# Side-chain replacements in a nanobody against an ArsR/SmtB family transcription factor

The target, an ArsR/SmtB family transcription factor from Caldimonas: MSETRTDLAQHDAQLVFEQAAELFGLLAAPMRLRIISELCEGERNVSQLLERTGATQANMSQHLAMLYRAGVLTRRRDGSQVYYRLGDRRLAGLCRTLCTDVAAGLHASVPRDP

The starting nanobody, numbered sequentially along its chain: EVQLAESGGGLVEPGGSLRLSCAASGRTSNIFRMGWGRQAPGKQRELVATISRIGITYYVDSVKGRFTISRDNAKNTVYLQMNSLKPEDTAVYYCNAERDISEDDFEDSWGQGTQVTVSS

In silico complex, binder last:
């Protein structure tokens, strides 16, 4: 009985780290961070994302599919257009905080090397 | 081919709760997202909540804070806990699974639906 609970707890902890690692891997691309940033203010279709990012259509489609498959984005169809939006605002918040910290560092004095 | 089996619908008073469940069977290995849509009479189906394979959730604004989607790690099963139900939540609720067809092509599968009725 208690050993079964211990096994489940170890299994859940392993799943947390595996799933978190997949999520961080999803964020480990400048273009995907840009896409998330561009969607913070509302939904956009593929043409609008291409215009704002300068990506090729094939590159954008690949990144959108990765973000959509992971659940970061949702989408809706309106006629022939597909509009993407952020599904999980917690992830967008994490990305914004990190990018803001990086930007602040770029505007500050160069840190001394250890 | 994926088969989706919903359960848990019913009649409930305003402010009440229901828990829906959906088990997927068949060709489930390429499912990357499961969730729930709903359709009220005379309206288009709307997505209500989804959960991805890695646990990222989505909720439509009208249910945030009241509904919780979850999945069972072992069973290809998703649940929708619906609290503080309102008459506006009355609809047929459909289980949804999305599968990869090819790199950029996805397919939706939908269950037969379960009726949720919220009335005084």
């Amino acid at each position: 009985m208690s050993e079964t609970r211990t096994d489940l707890a170890q299994h859940d902890a392993q799943l947390v780290f595996e799933q978190a690692a997949e999520l961080f891997g999803l964020l480990a691309a400048p273009m995907r961070l840009r896409i998330i940033s561009e969607l913070c203010e509302g939904e956009r279709n593929v043409s609008q994302l291409l215009e704002r990012t300068g990506a090729t259509q094939a590159n954008m489609s690949q990144h959108l599919a990765m973000l959509y498959r992971a659940g970061v984005l949702t989408r809706r169809r309106d006629g022939s257009q597909v509009y993407y939006r952020l599904g999980d605002r917690r992830l967008a918040g994490l990305c914004r905080t990190l990018c803001t910290d990086v930007a602040a560092g770029l505007h500050a004095s160069v840190p001394r090397d250890p | 081919e994926v088969q989706l089996a919903e359960s848990g619908g019913g009649l409930v008073e305003p402010g009440g709760s229901l828990r829906l469940s959906c088990a997927a069977s068949g060709r489930t290995s390429n499912i990357f997202r499961m969730g729930w849509g709903r359709q009220a009479p005379g309206k288009q189906r709307e997505l209500v909540a989804t959960i991805s394979r890695i646990g990222i959730t989505y909720y439509v604004d009208s249910v945030k804070g009241r509904f919780t989607i979850s999945r069972d790690n072992a069973k290809n099963t998703v649940y929708l806990q619906m609290n503080s139900l309102k008459p506006e939540d009355t609809a047929v609720y459909y289980c949804n699974a999305e599968r990869d067809i090819s790199e950029d092509d996805f397919e939706d599968s939908w269950g037969q639906g379960t009726q949720v009725t919220v009335s005084s």

All structures and binding outcomes described here were computed, and none was measured.

Mutant 1. Replacing R with M at position 33, in the binder's CDR1, lowered predicted affinity. R33 had rested against the target's Y68 and formed hydrogen bonds to the backbone of Y68 and L73. Methionine, which cannot donate such bonds, only grazed Y68 and G71. The binder's D104 and F106 also lost contacts, suggesting that the arginine helped to seat CDR3 in this design. The starting sequence was retained.

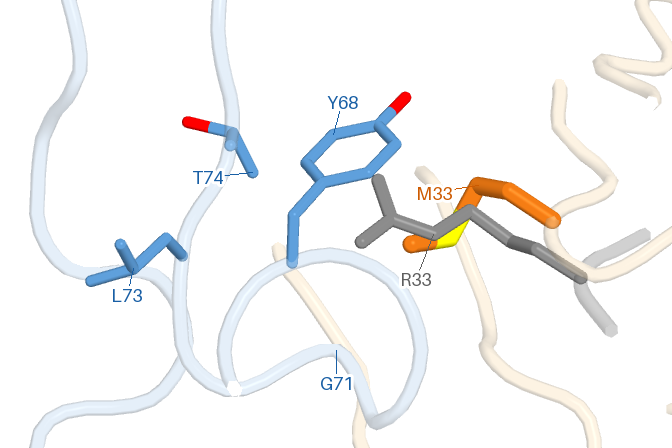
R to M at position 33 near the target's Y68, G71 and L73, with the old side chain gray, the new one orange and target residues blue. The close-ups each come from a single predicted structure, whose polar contacts are dashed; the discussion ignores those that don't recur across predictions.

Mutant 2. The sequence containing S to V at position 52 and I to K at position 56, both in CDR2, was predicted to bind far more loosely than the starting design. S52 had been hydrogen-bonded to the backbone of the target's A70, and I56 had lain against G71 and V72. The mutant could not be placed reliably on the target. Losing a hydroxyl or bringing a charge to a nonpolar patch might each have been costly. Both replacements were dropped.

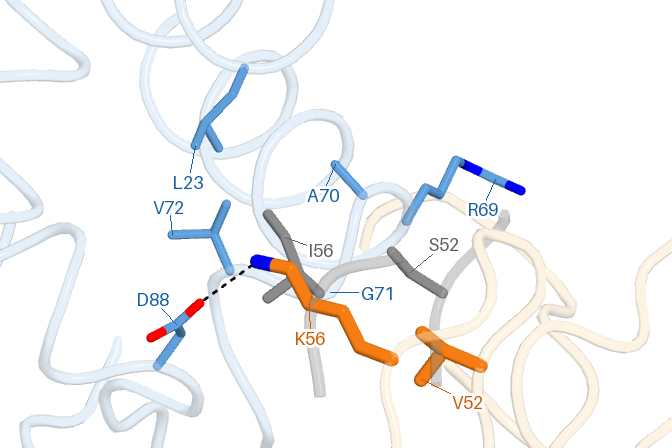
S to V at position 52 and I to K at position 56, with the target's A70, G71 and V72.

Mutant 3. Combining S to V at position 52 with F to I at position 106, in CDR3, weakened predicted binding. The ring of F106 had spanned the target's A65, Y68, R69 and R75. Again the complex was too uncertain for new contacts to be read. Valine at 52 was common to both uncertain complexes, but had not been tested alone. The starting sequence remained the best design so far.

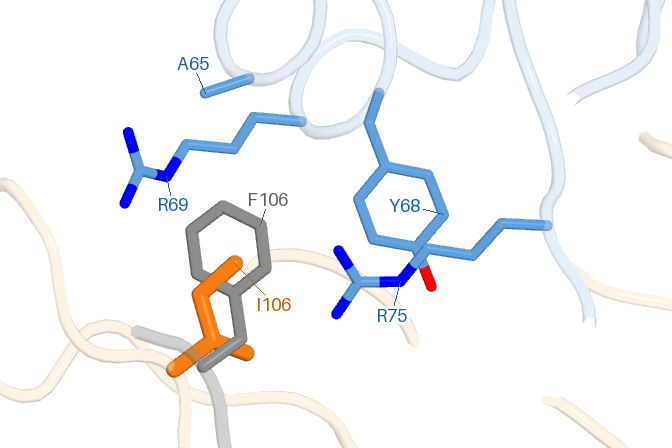
F to I at position 106, with the target's A65, Y68, R69 and R75.

Mutant 4. The effect of I to L at position 54, in CDR2, together with D to A at position 100, in CDR3, was to raise predicted affinity. Leucine met the target's E22 and A70, as isoleucine had. Alanine gave up the salt bridge to the target's R69, while the binder's S52 lost its packing against A70 and E103 its backbone bond to R69. These contacts did not explain the gain, although they implied that the salt bridge was dispensable. Both replacements were carried forward.

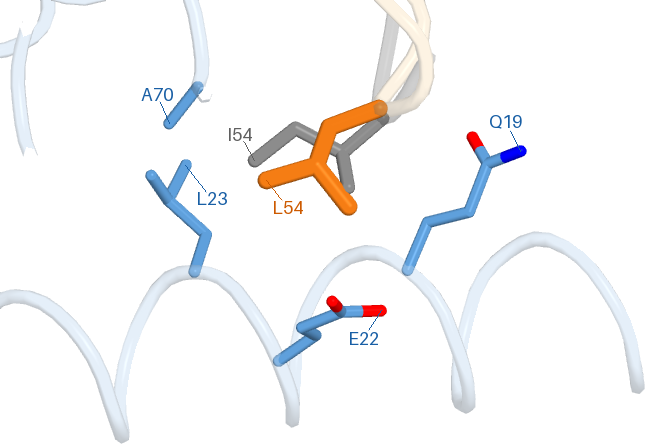
I to L at position 54, with the target's E22, L23 and A70.

Mutant 5. The sequence containing Y to N at position 58, in CDR2, bound more tightly in the model and became the best design so far. Tyrosine had by then contacted only the target's T74. Asparagine lay against T74 and G87 and formed hydrogen bonds to the backbone of G71 and D88. A short amide is well suited to exposed loop backbone, which probably accounted for the gain. The binder's S52 regained its packing against A70 and the backbone of R53 bonded to the target's Q19, although R33 lost its original contacts with Y68 and L73.

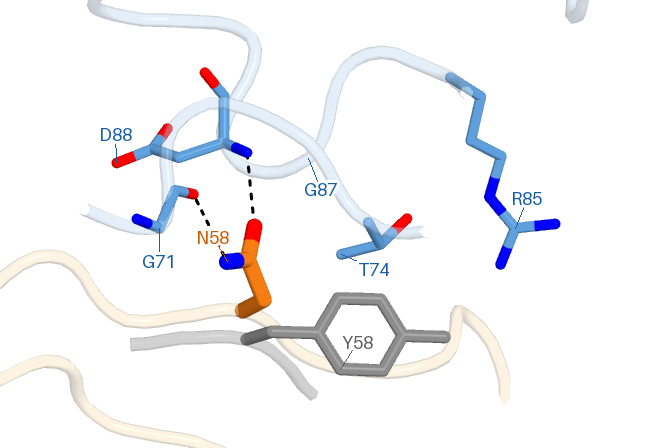
Y to N at position 58, with the target's G71, T74, G87 and D88.

Mutant 6. M to L at position 34, in CDR1, combined with N to Y at position 58, weakened predicted binding. Neither residue at 34 made a lasting contact with the target. The returning tyrosine touched only the target's T74, both backbone hydrogen bonds disappeared, and the binder's S52 again lost its packing against A70. This mirrored the previous result and pointed to position 58, though an internal effect of L34 could not be excluded. N58 was kept.

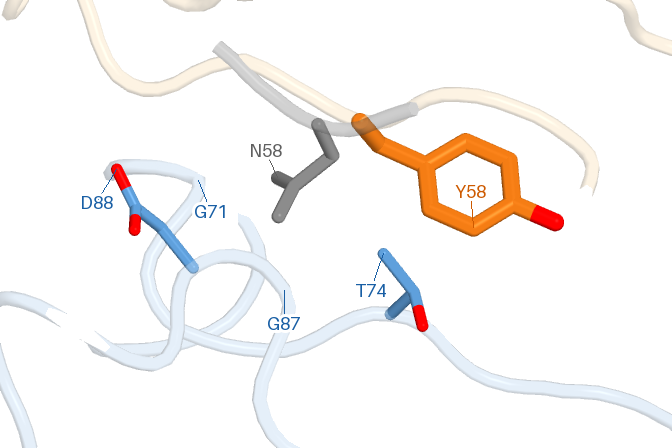
N to Y at position 58, with the target's G71, T74, G87 and D88.

Mutant 7. On its own, F to I at position 106 lowered predicted affinity sharply against the best design so far. Where phenylalanine had covered the target's A65, Y68, R69 and R75, isoleucine merely brushed R75, and the binder's E98 lost its packing against Y68. New contacts from the binder's R33 to Y68 and S102 to R69 did not compensate. A branched side chain appeared to be a poor substitute for the flat ring, and phenylalanine stayed.

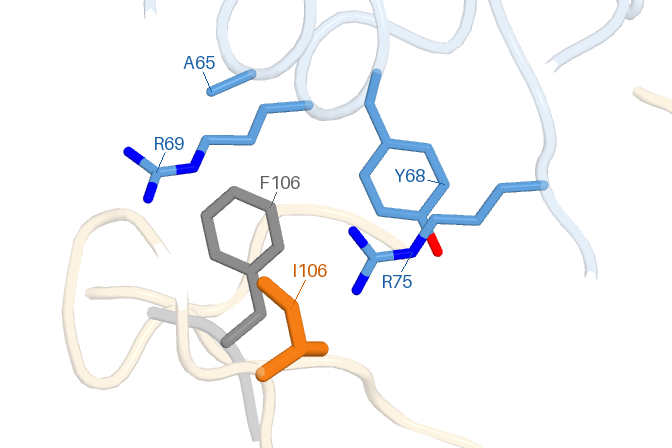
F to I at position 106, with the target's A65, Y68, R69 and R75.

Mutant 8. The sequence containing E to D at position 103, in CDR3, was predicted to bind about as tightly as the best design so far. In that design the backbone of E103 was once more bonded to the target's R69, whereas the shorter aspartate only skimmed A65 and R69. The bond had already come and gone between designs and probably contributed little. The replacement was not adopted.

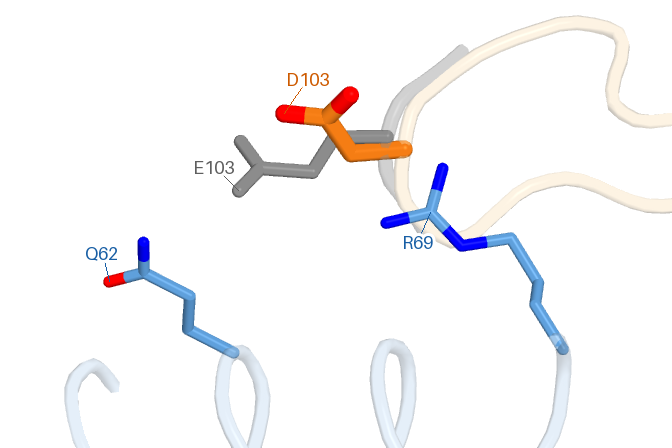
E to D at position 103, with the target's Q62 and R69.

Mutant 9. F to L at position 106 weakened predicted binding and was set aside. Leucine kept contact with the target's Y68 but lost A65, R69 and R75. The penalty was smaller than with isoleucine, consistent with that surviving contact. Hydrophobicity alone seemed insufficient to reproduce the ring, whose broad face can lie along both aromatic and arginine side chains.

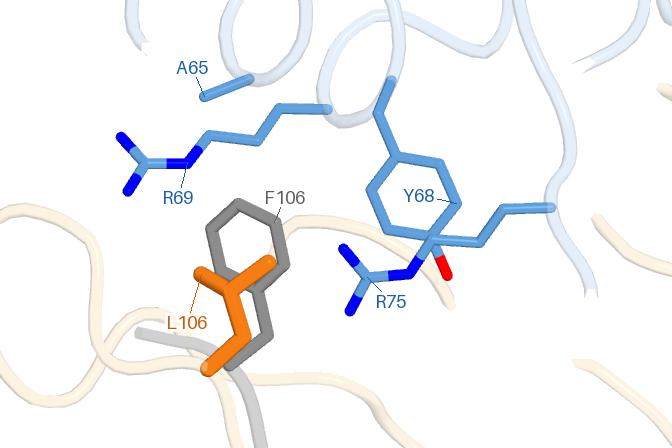
F to L at position 106, with the target's A65, Y68, R69 and R75.

Mutant 10. Making R to Q at position 33 and L to I at position 54 left predicted affinity about unchanged. R33, which in the best design so far formed a hydrogen bond to the target's Y68, gave way to a glutamine that scarcely reached it. Isoleucine matched leucine's contacts with the target's E22, L23 and A70, while the binder's R53 lost its backbone bond to Q19. Unless the effects cancelled, neither the arginine nor the branching at 54 mattered much here. Neither replacement was kept.

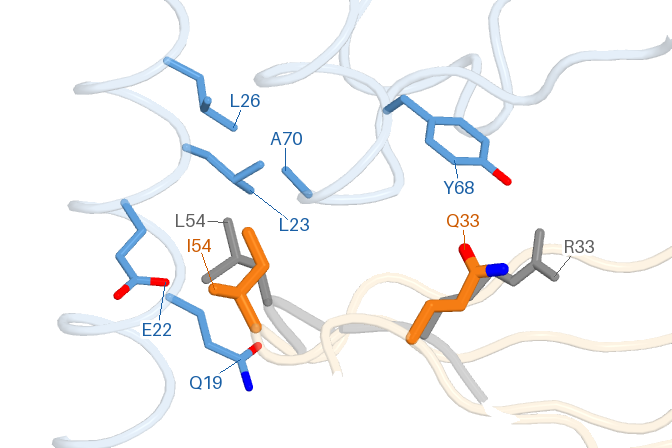
R to Q at position 33 and L to I at position 54, with the target's E22, L23, Y68 and A70.

Mutant 11. The sequence containing S to L at position 52 was predicted to bind far more loosely, and was discarded. Serine had sat against the target's A70 and bonded to its backbone; with leucine, no dependable arrangement of the complex emerged. This single replacement isolated position 52 as sensitive. The likely requirement was a small hydroxyl-bearing side chain, able to approach the backbone closely, which neither leucine nor valine supplies.

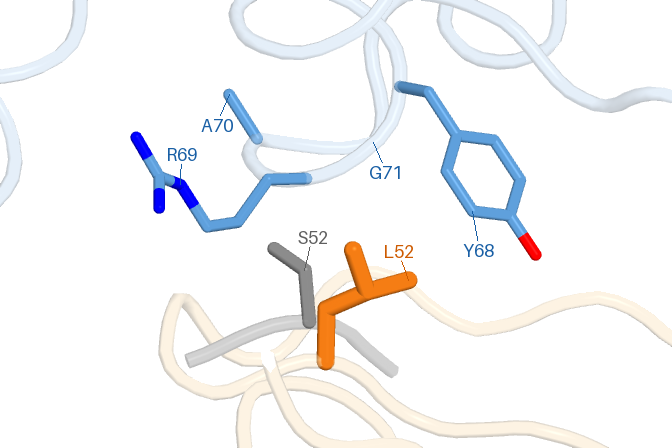
S to L at position 52, with the target's R69, A70 and G71.

Mutant 12. R to T at position 53, in CDR2, with L to I at position 54, had little effect on predicted binding. R53 had formed a salt bridge with the target's E22 and a backbone bond to Q19, and threonine made no persistent contact. Isoleucine retained E22 and A70 but not L23. The salt bridge thus seemed worth little, as is common when an ion pair must compete with water. The best design so far stood.

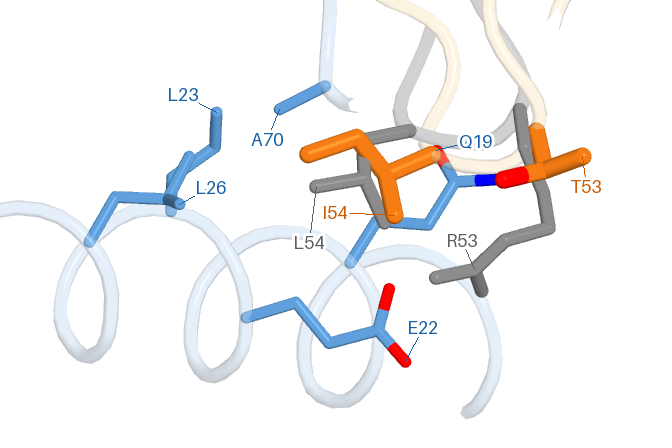
R to T at position 53 and L to I at position 54, with the target's Q19, E22, L23 and A70.

Mutant 13. Introducing S to Y at position 52 and R to M at position 53 lowered predicted affinity. Tyrosine spread over the target's R69, A70 and G71 but lost serine's bond to A70, and the binder's N58 lost its bond to G71. Methionine only grazed the target's Q19. Since removing R53 had just been tolerated, the bulky tyrosine was the likelier cause, though the two were not separated. Both were dropped.

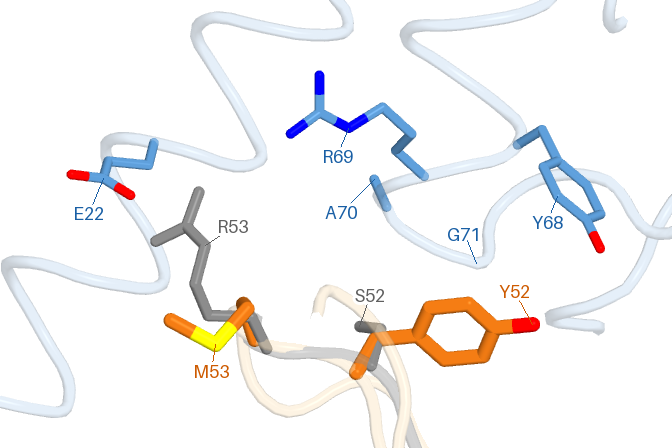
S to Y at position 52 and R to M at position 53, with the target's E22, R69, A70 and G71.

Mutant 14. The sequence containing R to M at position 33 and D to T at position 104, in CDR3, was predicted to bind more tightly and became the best design so far. Methionine gave up the hydrogen bond to the target's Y68 and only lightly touched Y68, R69 and G71. Threonine exchanged aspartate's bond to the target's S61 for packing against Q62 and A65, a helical surface plausibly better suited to an uncharged residue. M33 had been unfavorable in the starting design, but R33 had since lost its original backbone bonds. Neither replacement could be credited alone.

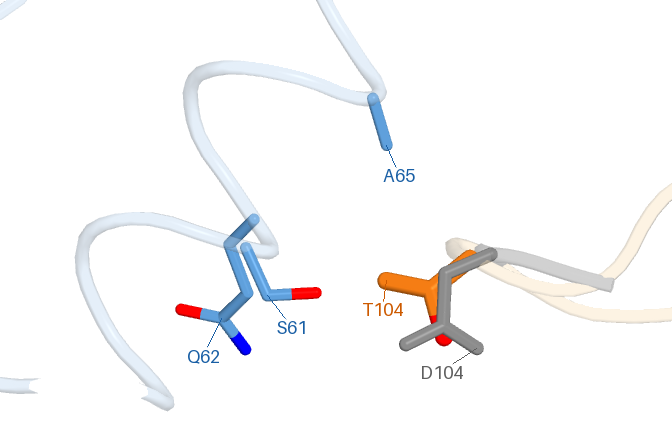
D to T at position 104, with the target's S61, Q62 and A65.

Mutant 15. T to I at position 104 made little difference to predicted binding. Isoleucine kept the contact with the target's A65 and lost that with Q62. Both residues branch at the beta carbon, so modest nonpolar contact with A65 may have been sufficient, with no advantage from greater hydrophobicity. Threonine was retained.

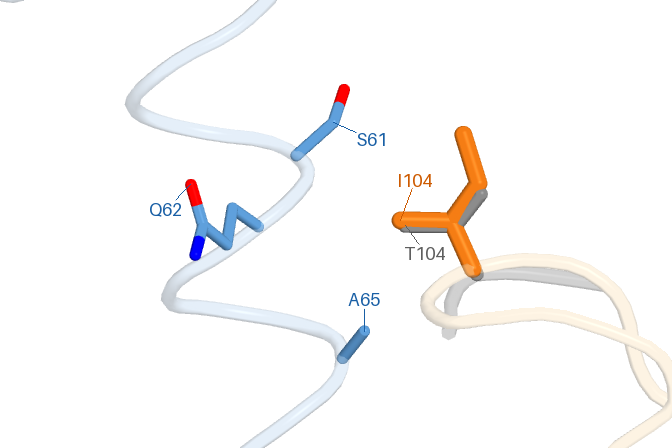
T to I at position 104, with the target's S61, Q62 and A65.

Mutant 16. The result of F to W at position 32, in CDR1, together with R to L at position 53, was a large fall in predicted affinity. F32 had nestled against the target's Y68 and R69, and R53 had engaged Q19 and E22. The mutant's position on the target was too uncertain to interpret. The larger indole may not have fitted where phenylalanine did, but a contribution from leucine remained possible. Neither was carried forward.

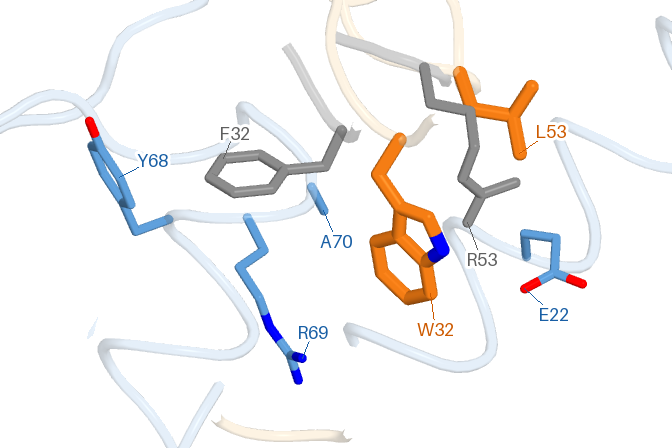
F to W at position 32 and R to L at position 53, with the target's E22, Y68 and R69.

Mutant 17. The sequence containing I to M at position 56 bound with much the same tightness in the model. Isoleucine had lain against the target's L23 and G71, and the longer, more flexible methionine also reached A70 and L91. The patch appeared to accept either nonpolar side chain, with the added contact perhaps offset by the cost of immobilizing methionine. I56 stayed.

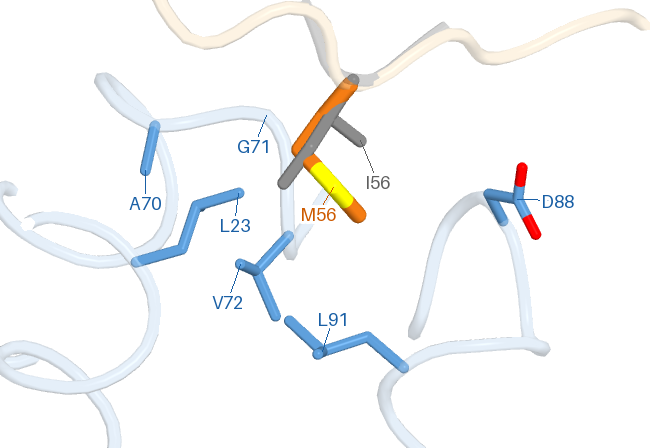
I to M at position 56, with the target's L23, A70, G71 and L91.

Mutant 18. E to Q at position 103 had no appreciable effect on predicted binding and was not kept. Glutamate now made only glancing contact with the target's Q62, A65 and R69, and glutamine similarly with A65 and R69. Neither shortening this side chain nor removing its charge had mattered, suggesting a peripheral role despite the nearby arginine.

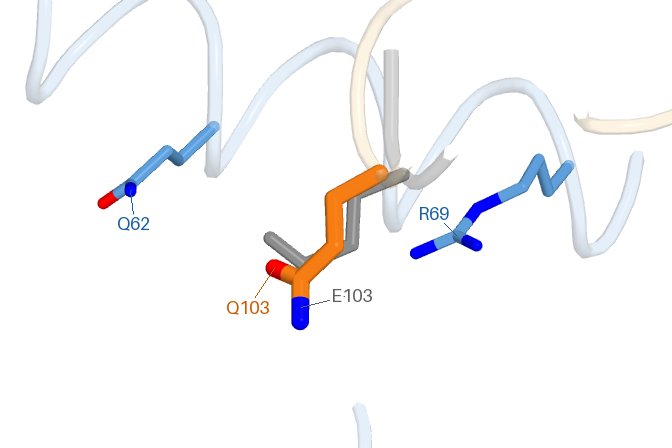
E to Q at position 103, with the target's Q62 and R69.

Mutant 19. Pairing R to T at position 53 with F to S at position 106 left predicted affinity about level with the best design so far. Threonine lost the salt bridge to the target's E22 and only brushed Q19. Serine gave up the ring's packing against A65, Y68 and R69, just skimming R69 and R75. However, the backbones of the binder's S102 and E103 bonded to R69, and T104 gained contact with S61. A small polar residue may have let CDR3 settle in a way that isoleucine and leucine had not, although those were tested in an earlier background. Neither replacement was adopted.

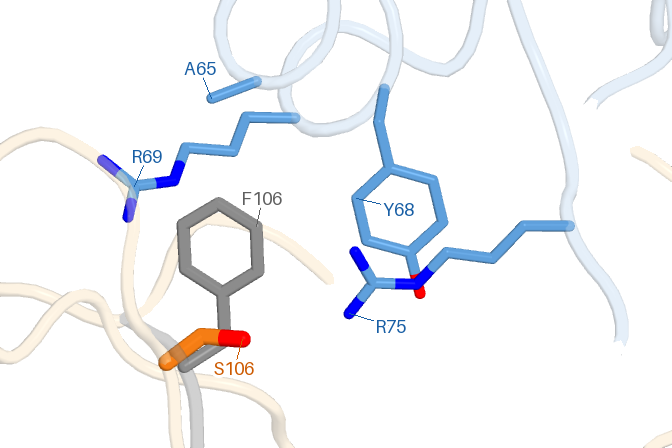
F to S at position 106, with the target's A65, Y68, R69 and R75.

The best design overall was mutant 14, which was predicted to bind far better than the starting nanobody, with moderate confidence in its modelled interface. It carried R to M at position 33, I to L at position 54, Y to N at position 58, D to A at position 100 and D to T at position 104.

Its sequence was: EVQLAESGGGLVEPGGSLRLSCAASGRTSNIFMMGWGRQAPGKQRELVATISRLGITNYVDSVKGRFTISRDNAKNTVYLQMNSLKPEDTAVYYCNAERAISETDFEDSWGQGTQVTVSS

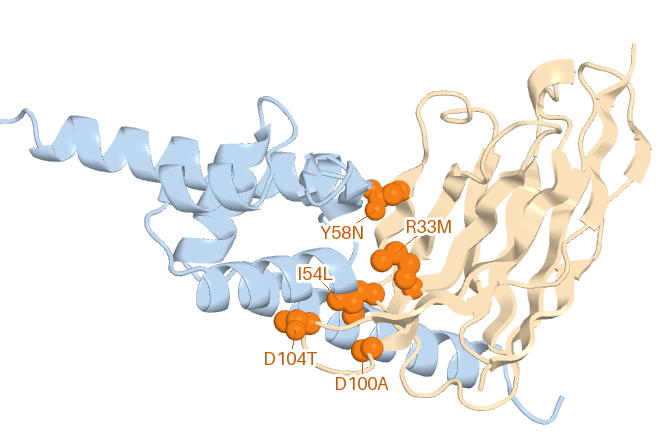
The final complex, with the target pale blue, the binder pale orange and side chains that differ from the start as orange spheres.

The predictions favored a binder whose CDR2 read the target's backbone with short polar side chains: serine at 52 for A70, and asparagine at 58 for G71 and D88. Every mutant with a larger residue at either position fared worse. Between them, nonpolar residues suited the surface around the target's L23, A70 and G71, with leucine or isoleucine at 54 and isoleucine or methionine at 56.

Around the target's Y68 and R69, the models favored keeping phenylalanine at binder positions 32 and 106. The binder's E98, never varied, also bonded to Y68 and paired with R75. Isoleucine and leucine at 106 were to be avoided, although serine was tolerated in one combination, and tryptophan at 32 remained suspect. Threonine or isoleucine at 104 served against the target's A65.

Charge at binder positions 53, 100, 103 and 104 appeared dispensable, and the value of arginine at 33 depended on the rest of the design. Overall, the predictions favored close fit and backbone hydrogen bonds over added bulk or the salt bridges to the target's E22 and R69.